Target, an MxaD family protein from Streptosporangiaceae: MAEQHIDITCHSPSGPERIWALLSDASTWSNWAPFDDSGLESPGSPAPDGVGAVRVFRRGRKVTRERVIVFDEPRHFAYELLHGIPARDYRADVTLEPLPGGGTAIRWRSRFRGRLPGQGPVVRLLLRRFIEDLVQRLARY

Starting binder: NKIKLILKIIKMMIKLIKKHPKGSDPKTRKKIDKVYDKYLDIFYDDDDDDFDEDDIEELIDLIEELL

All structures and binding changes here are computed from predicted interfaces rather than measured.

Does L40A+F43Q disrupt the binder's association with the target, compared with the starting design?

Result: No, association is predicted to be promoted, and this candidate becomes the incumbent. In the binder's second helix, L40 rests against the target's L126, whereas the smaller A40 only grazes L126 and K62. In the following loop, F43 hardly reaches the target's P86, but Q43 lies against it and hydrogen-bonds to the backbone of the target's K62. The binder's I17 loses contact with the target's V122. The new bond plausibly helps, although neither swap is tried alone.

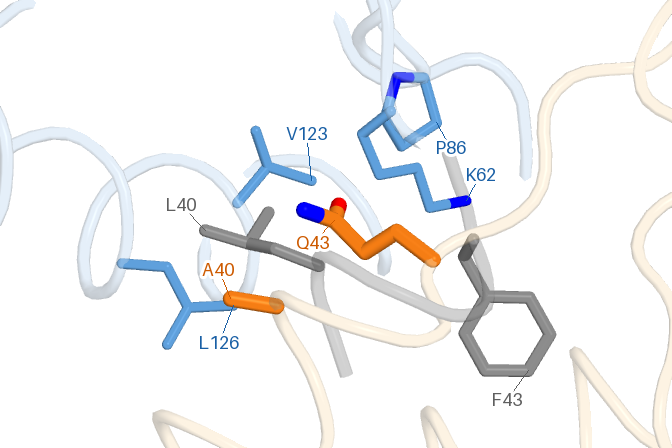
L40A+F43Q beside the target's K62, P86, V123 and L126, with old side chains gray, new ones orange and target residues blue. The close-ups each come from a single predicted structure, whose polar contacts are dashed; some don't hold up in repeat predictions, and the text doesn't count them.

How does the I17F candidate fare against the incumbent?

Result: It is predicted to fare worse. I17, in the binder's first helix, sits against the target's L125, and phenylalanine reaches V122 as well. However, the binder's Y36 loses the target's L125, and the binder's D37 loses its salt bridge to the target's R129. The larger ring seems to gain its contact at the second helix's expense.

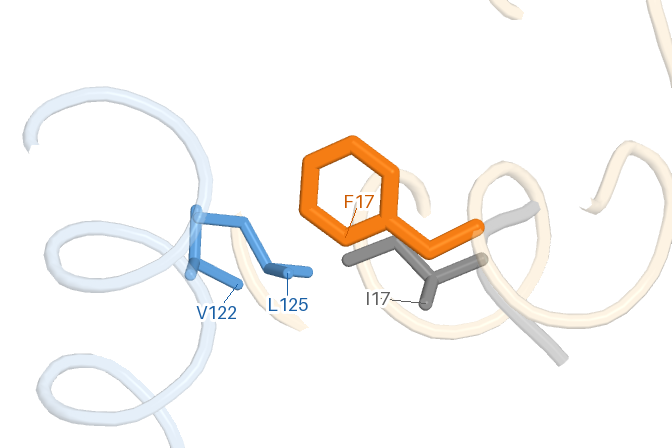
I17F with the target's V122 and L125.

Does I14V+D41Y reduce how well the binder holds onto the target?

Result: Yes, the predicted hold is reduced. The first helix's I14 fits against the target's G118, while the shorter valine merely brushes G118 and V122. In the second helix, D41 skims the target's K62, and tyrosine does little more with R61 and K62. The binder's I17 regains the target's V122, but its I6 loses the target's L116. Glycine has no side chain to offer, so position 14 may need isoleucine's reach, though D41Y could also contribute.

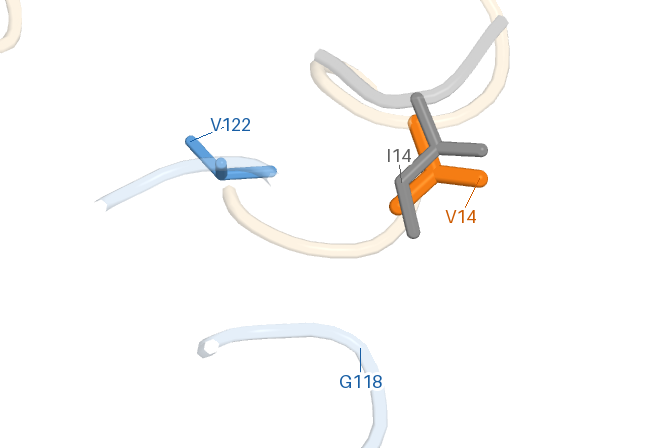
I14V with the target's G118 and V122.

Does Y36A disrupt association with the target?

Result: Yes, predicted association is severely disrupted, and no reliable bound arrangement emerges. From the binder's second helix, Y36 lies across the target's helical residues L125, L126 and R129. An aromatic ring can cover both leucines and the hydrocarbon stretch of an arginine, which alanine's methyl group cannot. This lone swap points to Y36 as an anchor.

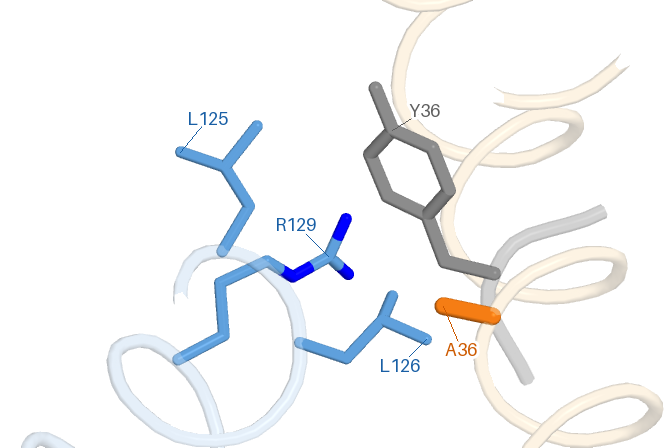
Y36A with the target's L125, L126 and R129.

How does Y36E compare with the incumbent?

Result: It fares worse in the prediction. Glutamate keeps tyrosine's contacts with the target's L126 and R129 and adds a salt bridge to R129, but gives up L125. The binder's D46 also pairs with the target's R115. The loss is smaller than with alanine, yet the added charge pairing apparently cannot replace the ring's broad nonpolar surface.

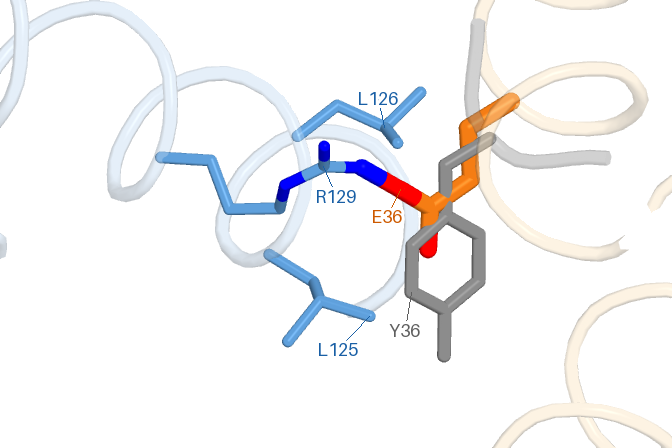
Y36E with the target's L125, L126 and R129.

Does I10M+Y39L weaken the binder's hold?

Result: Yes, the modelled hold is weaker. I10, in the first helix, nestles against the target's L116, G118 and Q119; methionine keeps only Q119 of these and picks up V122. Y39, in the second helix, spans the target's V122 and L126, while leucine meets only L126. The binder's L7 gains the target's P117. Both replacements are hydrophobic, which suggests that shape matters too, at one position or both.

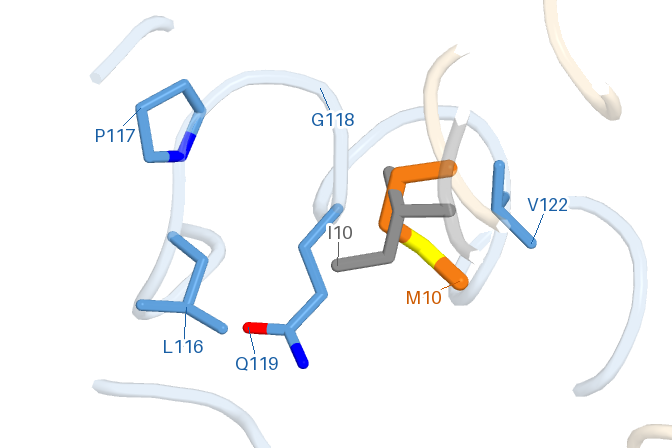
I10M with the target's L116, P117, G118, Q119 and V122.

Does I6Y+D47Y disrupt association?

Result: Yes, it is predicted to. The first helix's I6 leans on the target's loop residue L116, which tyrosine scarcely meets. The binder's loop position 47 only skirts the target's H83, as either aspartate or tyrosine. Elsewhere, the binder's L7 and D50 gain the target's P117 and R61, respectively. Losing the snug aliphatic contact with L116 is a possible cause, though the swaps are not separated.

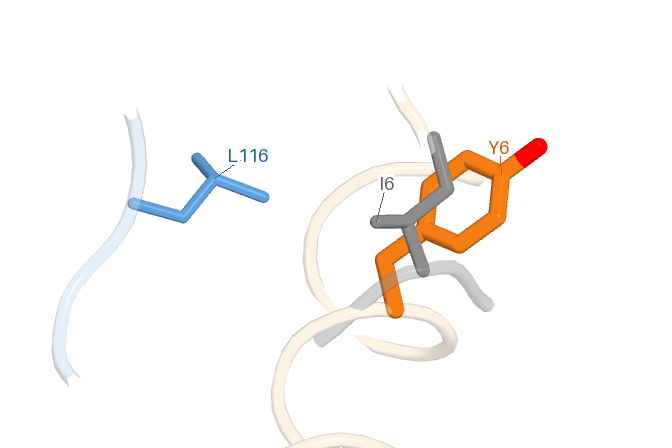
I6Y with the target's L116.

How does the K11A+Y44A candidate fare?

Result: It is expected to fare worse than the incumbent. Neither lysine nor alanine at position 11, in the first helix, keeps up a contact with the target. In the binder's loop, Y44 lightly touches the target's P86, whereas A44 settles against K62. These contacts do not explain the decline.

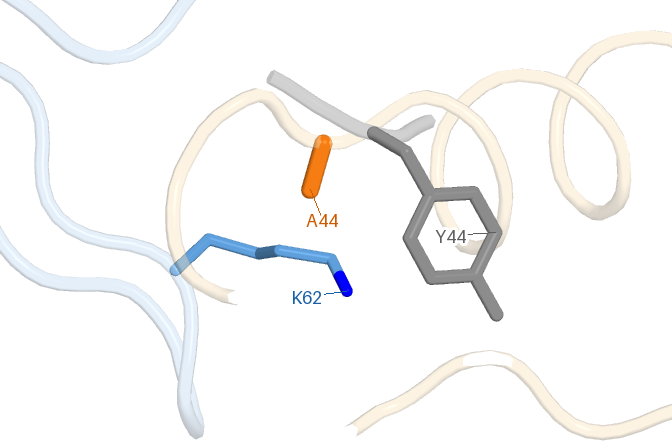
Y44A with the target's K62.

Does M13R+A40T reduce the hold on the target?

Result: Yes, the predicted hold is greatly reduced, with no dependable placement of the binder. In the incumbent, the first helix's M13 lies on the target's V122, and A40 sits at the edge of the target's K62 and L126. Arginine would bring a charge to a nonpolar contact on an already positive surface, and branched threonine is less suited to a helix than alanine. Either could be responsible.

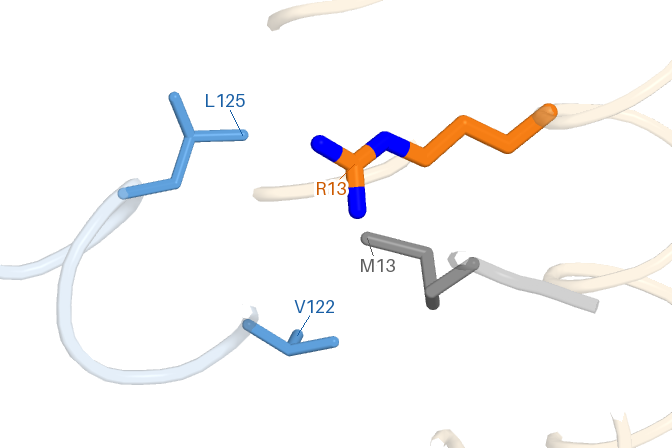
M13R laid onto the earlier design's pose, with the target's V122 and L125.

Does D33N+Y44K disrupt the binder's association?

Result: Yes, predicted association is heavily disrupted, and the binder's position becomes uncertain. The incumbent's D33, in the second helix, only just reaches the target's R129, and its Y44 only just reaches the target's P86. Such faint contacts explain little. Charge may matter more, since the swaps remove an acid and add a base opposite a target face rich in arginine and lysine.

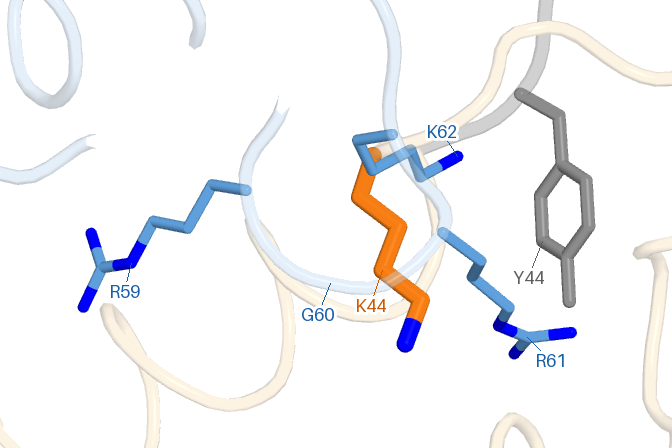
Y44K laid onto the earlier design's pose, with the target's R59, G60, R61 and K62.

How does D37R+Q43K fare beside the incumbent?

Result: It is predicted to fare worse. D37, in the second helix, forms a salt bridge with the target's R129; arginine instead lies against the target's R59, bringing like charges together. Q43's bond to the target's K62 backbone and its contact with P86 give way to a lysine that only grazes R61. Both swaps lose a polar interaction and add positive charge, so they may share the cost.

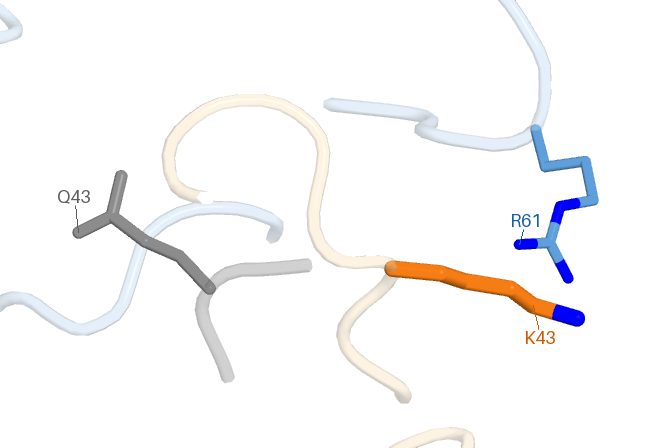
Q43K near the target's R61, with the old binder laid onto the new pose.

Does Q43M loosen the binder's hold?

Result: Yes, the computed hold is looser. Methionine is about as long as glutamine but lacks its amide, so the bond to the target's K62 backbone disappears, and the contact with P86 fades. The binder shifts, bringing its D46 against the target's H83 and its R29 close to the target's like-charged R129. This single swap suggests that the amide helps position the binder.

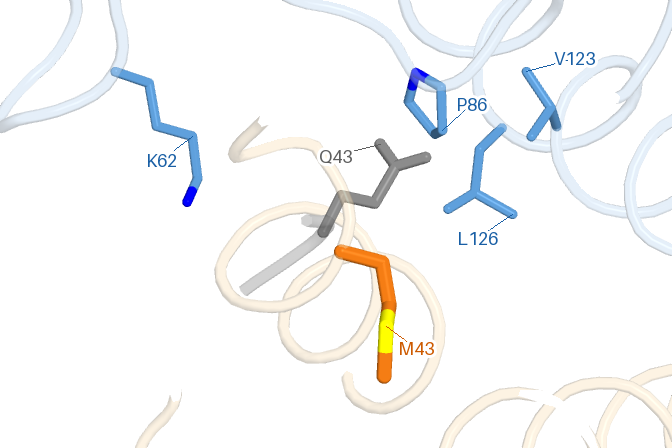
Q43M with the target's K62, P86, V123 and L126.

Does Y36N+D55K disrupt association with the target?

Result: Yes, the predicted disruption is large, leaving no trustworthy bound structure. Asparagine is probably too short and polar to cover the target's L125, L126 and R129 as Y36 does. D55, in the binder's third helix, forms a salt bridge with the target's R61, which lysine would be expected to repel. Losing the ring might suffice, as with Y36A, so the share due to D55K is unknown.

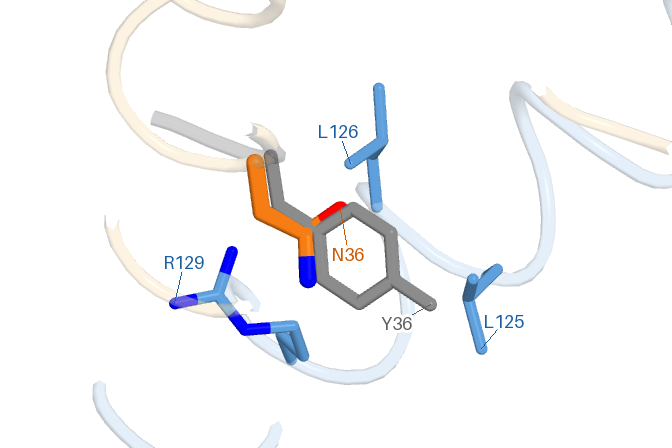
Y36N laid onto the earlier design's pose, with the target's L125, L126 and R129.

How does the I10D+D37S candidate compare with the incumbent?

Result: It is predicted to fare far worse, and its placement on the target is unreliable. Aspartate would put a charge where I10 makes close contact with the target's L116, G118 and Q119, while serine removes the charge that pairs D37 with the target's R129. One or both helices may therefore lose their footing.

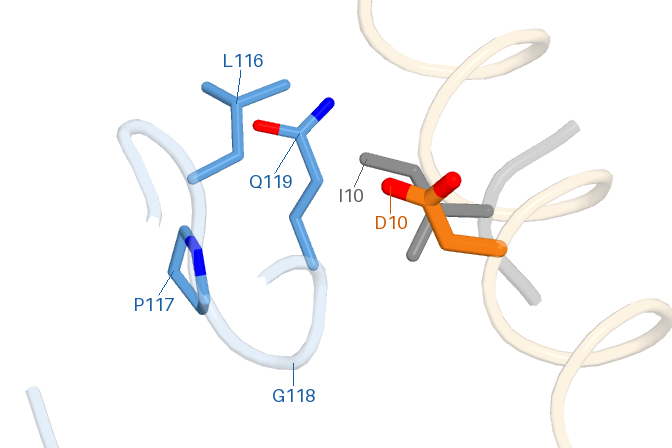
I10D with the target's L116, P117, G118 and Q119.

Does I14F+Q43L reduce the binder's hold?

Result: Yes, the predicted hold drops sharply, and no convincing complex forms. Phenylalanine may be too bulky where I14 meets the target's G118. Leucine, like methionine, cannot supply Q43's side-chain hydrogen bond to the target's K62 backbone. The decline exceeds that of Q43M, but the extra cost could come from either swap.

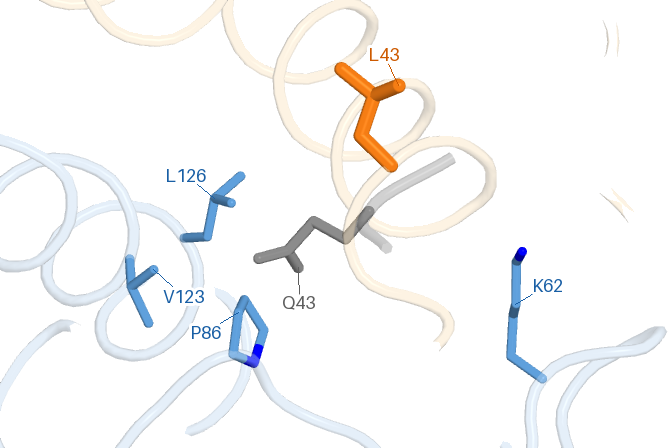
Q43L with the target's K62, P86, V123 and L126.

Does D46P disrupt association with the target?

Result: No, predicted association is promoted, and this candidate becomes the incumbent, retaining L40A+F43Q. The binder's loop residue D46 by now only brushes the target's R115, and proline makes no lasting contact at all, so its own contacts do not explain the gain. Proline restricts the backbone and may steady the loop in a useful shape. In this candidate, the neighboring binder residues Y44 and D45 engage the target's P86 and R115, respectively.

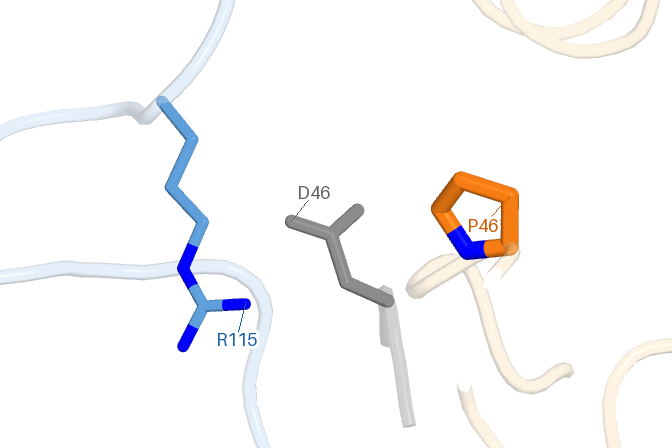
D46P with the target's R115.

How does I14H+Y36N fare against the incumbent?

Result: It is predicted to fare far worse. I14 now lies against the target's G118 and V122; histidine hydrogen-bonds to the G118 backbone and touches P121 and V122. Asparagine at 36 keeps only the target's L126, dropping L125 and R129, and the binder's D37 loses its salt bridge to R129. The missing ring is the likelier cause, given the other Y36 candidates, but histidine's own effect remains unknown.

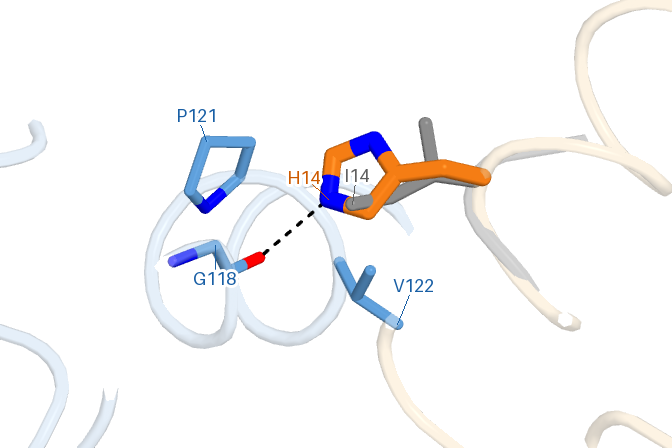
I14H with the target's G118, P121 and V122.

The best design overall carries L40A+F43Q+D46P and is predicted to bind far better than the start, with a confidently modelled interface: NKIKLILKIIKMMIKLIKKHPKGSDPKTRKKIDKVYDKYADIQYDPDDDDFDEDDIEELIDLIEELL

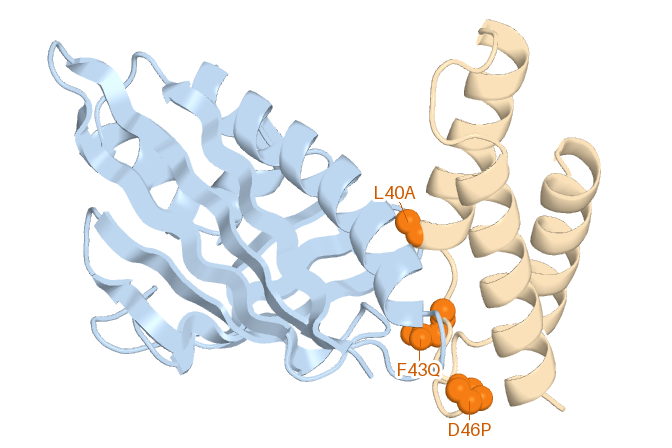
The whole final complex, with the target pale blue, the binder pale orange and side chains that differ from the start as orange spheres.

The predictions favor a well-fitted hydrophobic center. The binder's first helix supplies aliphatic side chains: I6, L7 and I10 on the target's L116, I10 and I14 on G118, M13 and I14 on V122, and I17 on L125. The second supplies aromatic rings, with Y39 on the target's V122 and L126, and Y36, the clearest anchor, across L125, L126 and R129.

Around that center, the predictions favor acids facing the target's arginines: the binder's D33 and D37 with R129, D45 with R115, and D55 with R61. They also prefer a small A40 together with a polar Q43, and proline at 46, although in the final model the bond to the target's K62 backbone comes from the binder's I42 rather than Q43.

They argue against replacing the ring at 36, enlarging I17 to phenylalanine or exchanging Q43 for methionine. Less firmly, since the evidence comes from paired swaps, they discourage reshaping the other hydrophobic contacts, placing charges among them or adding positive residues opposite this basic surface.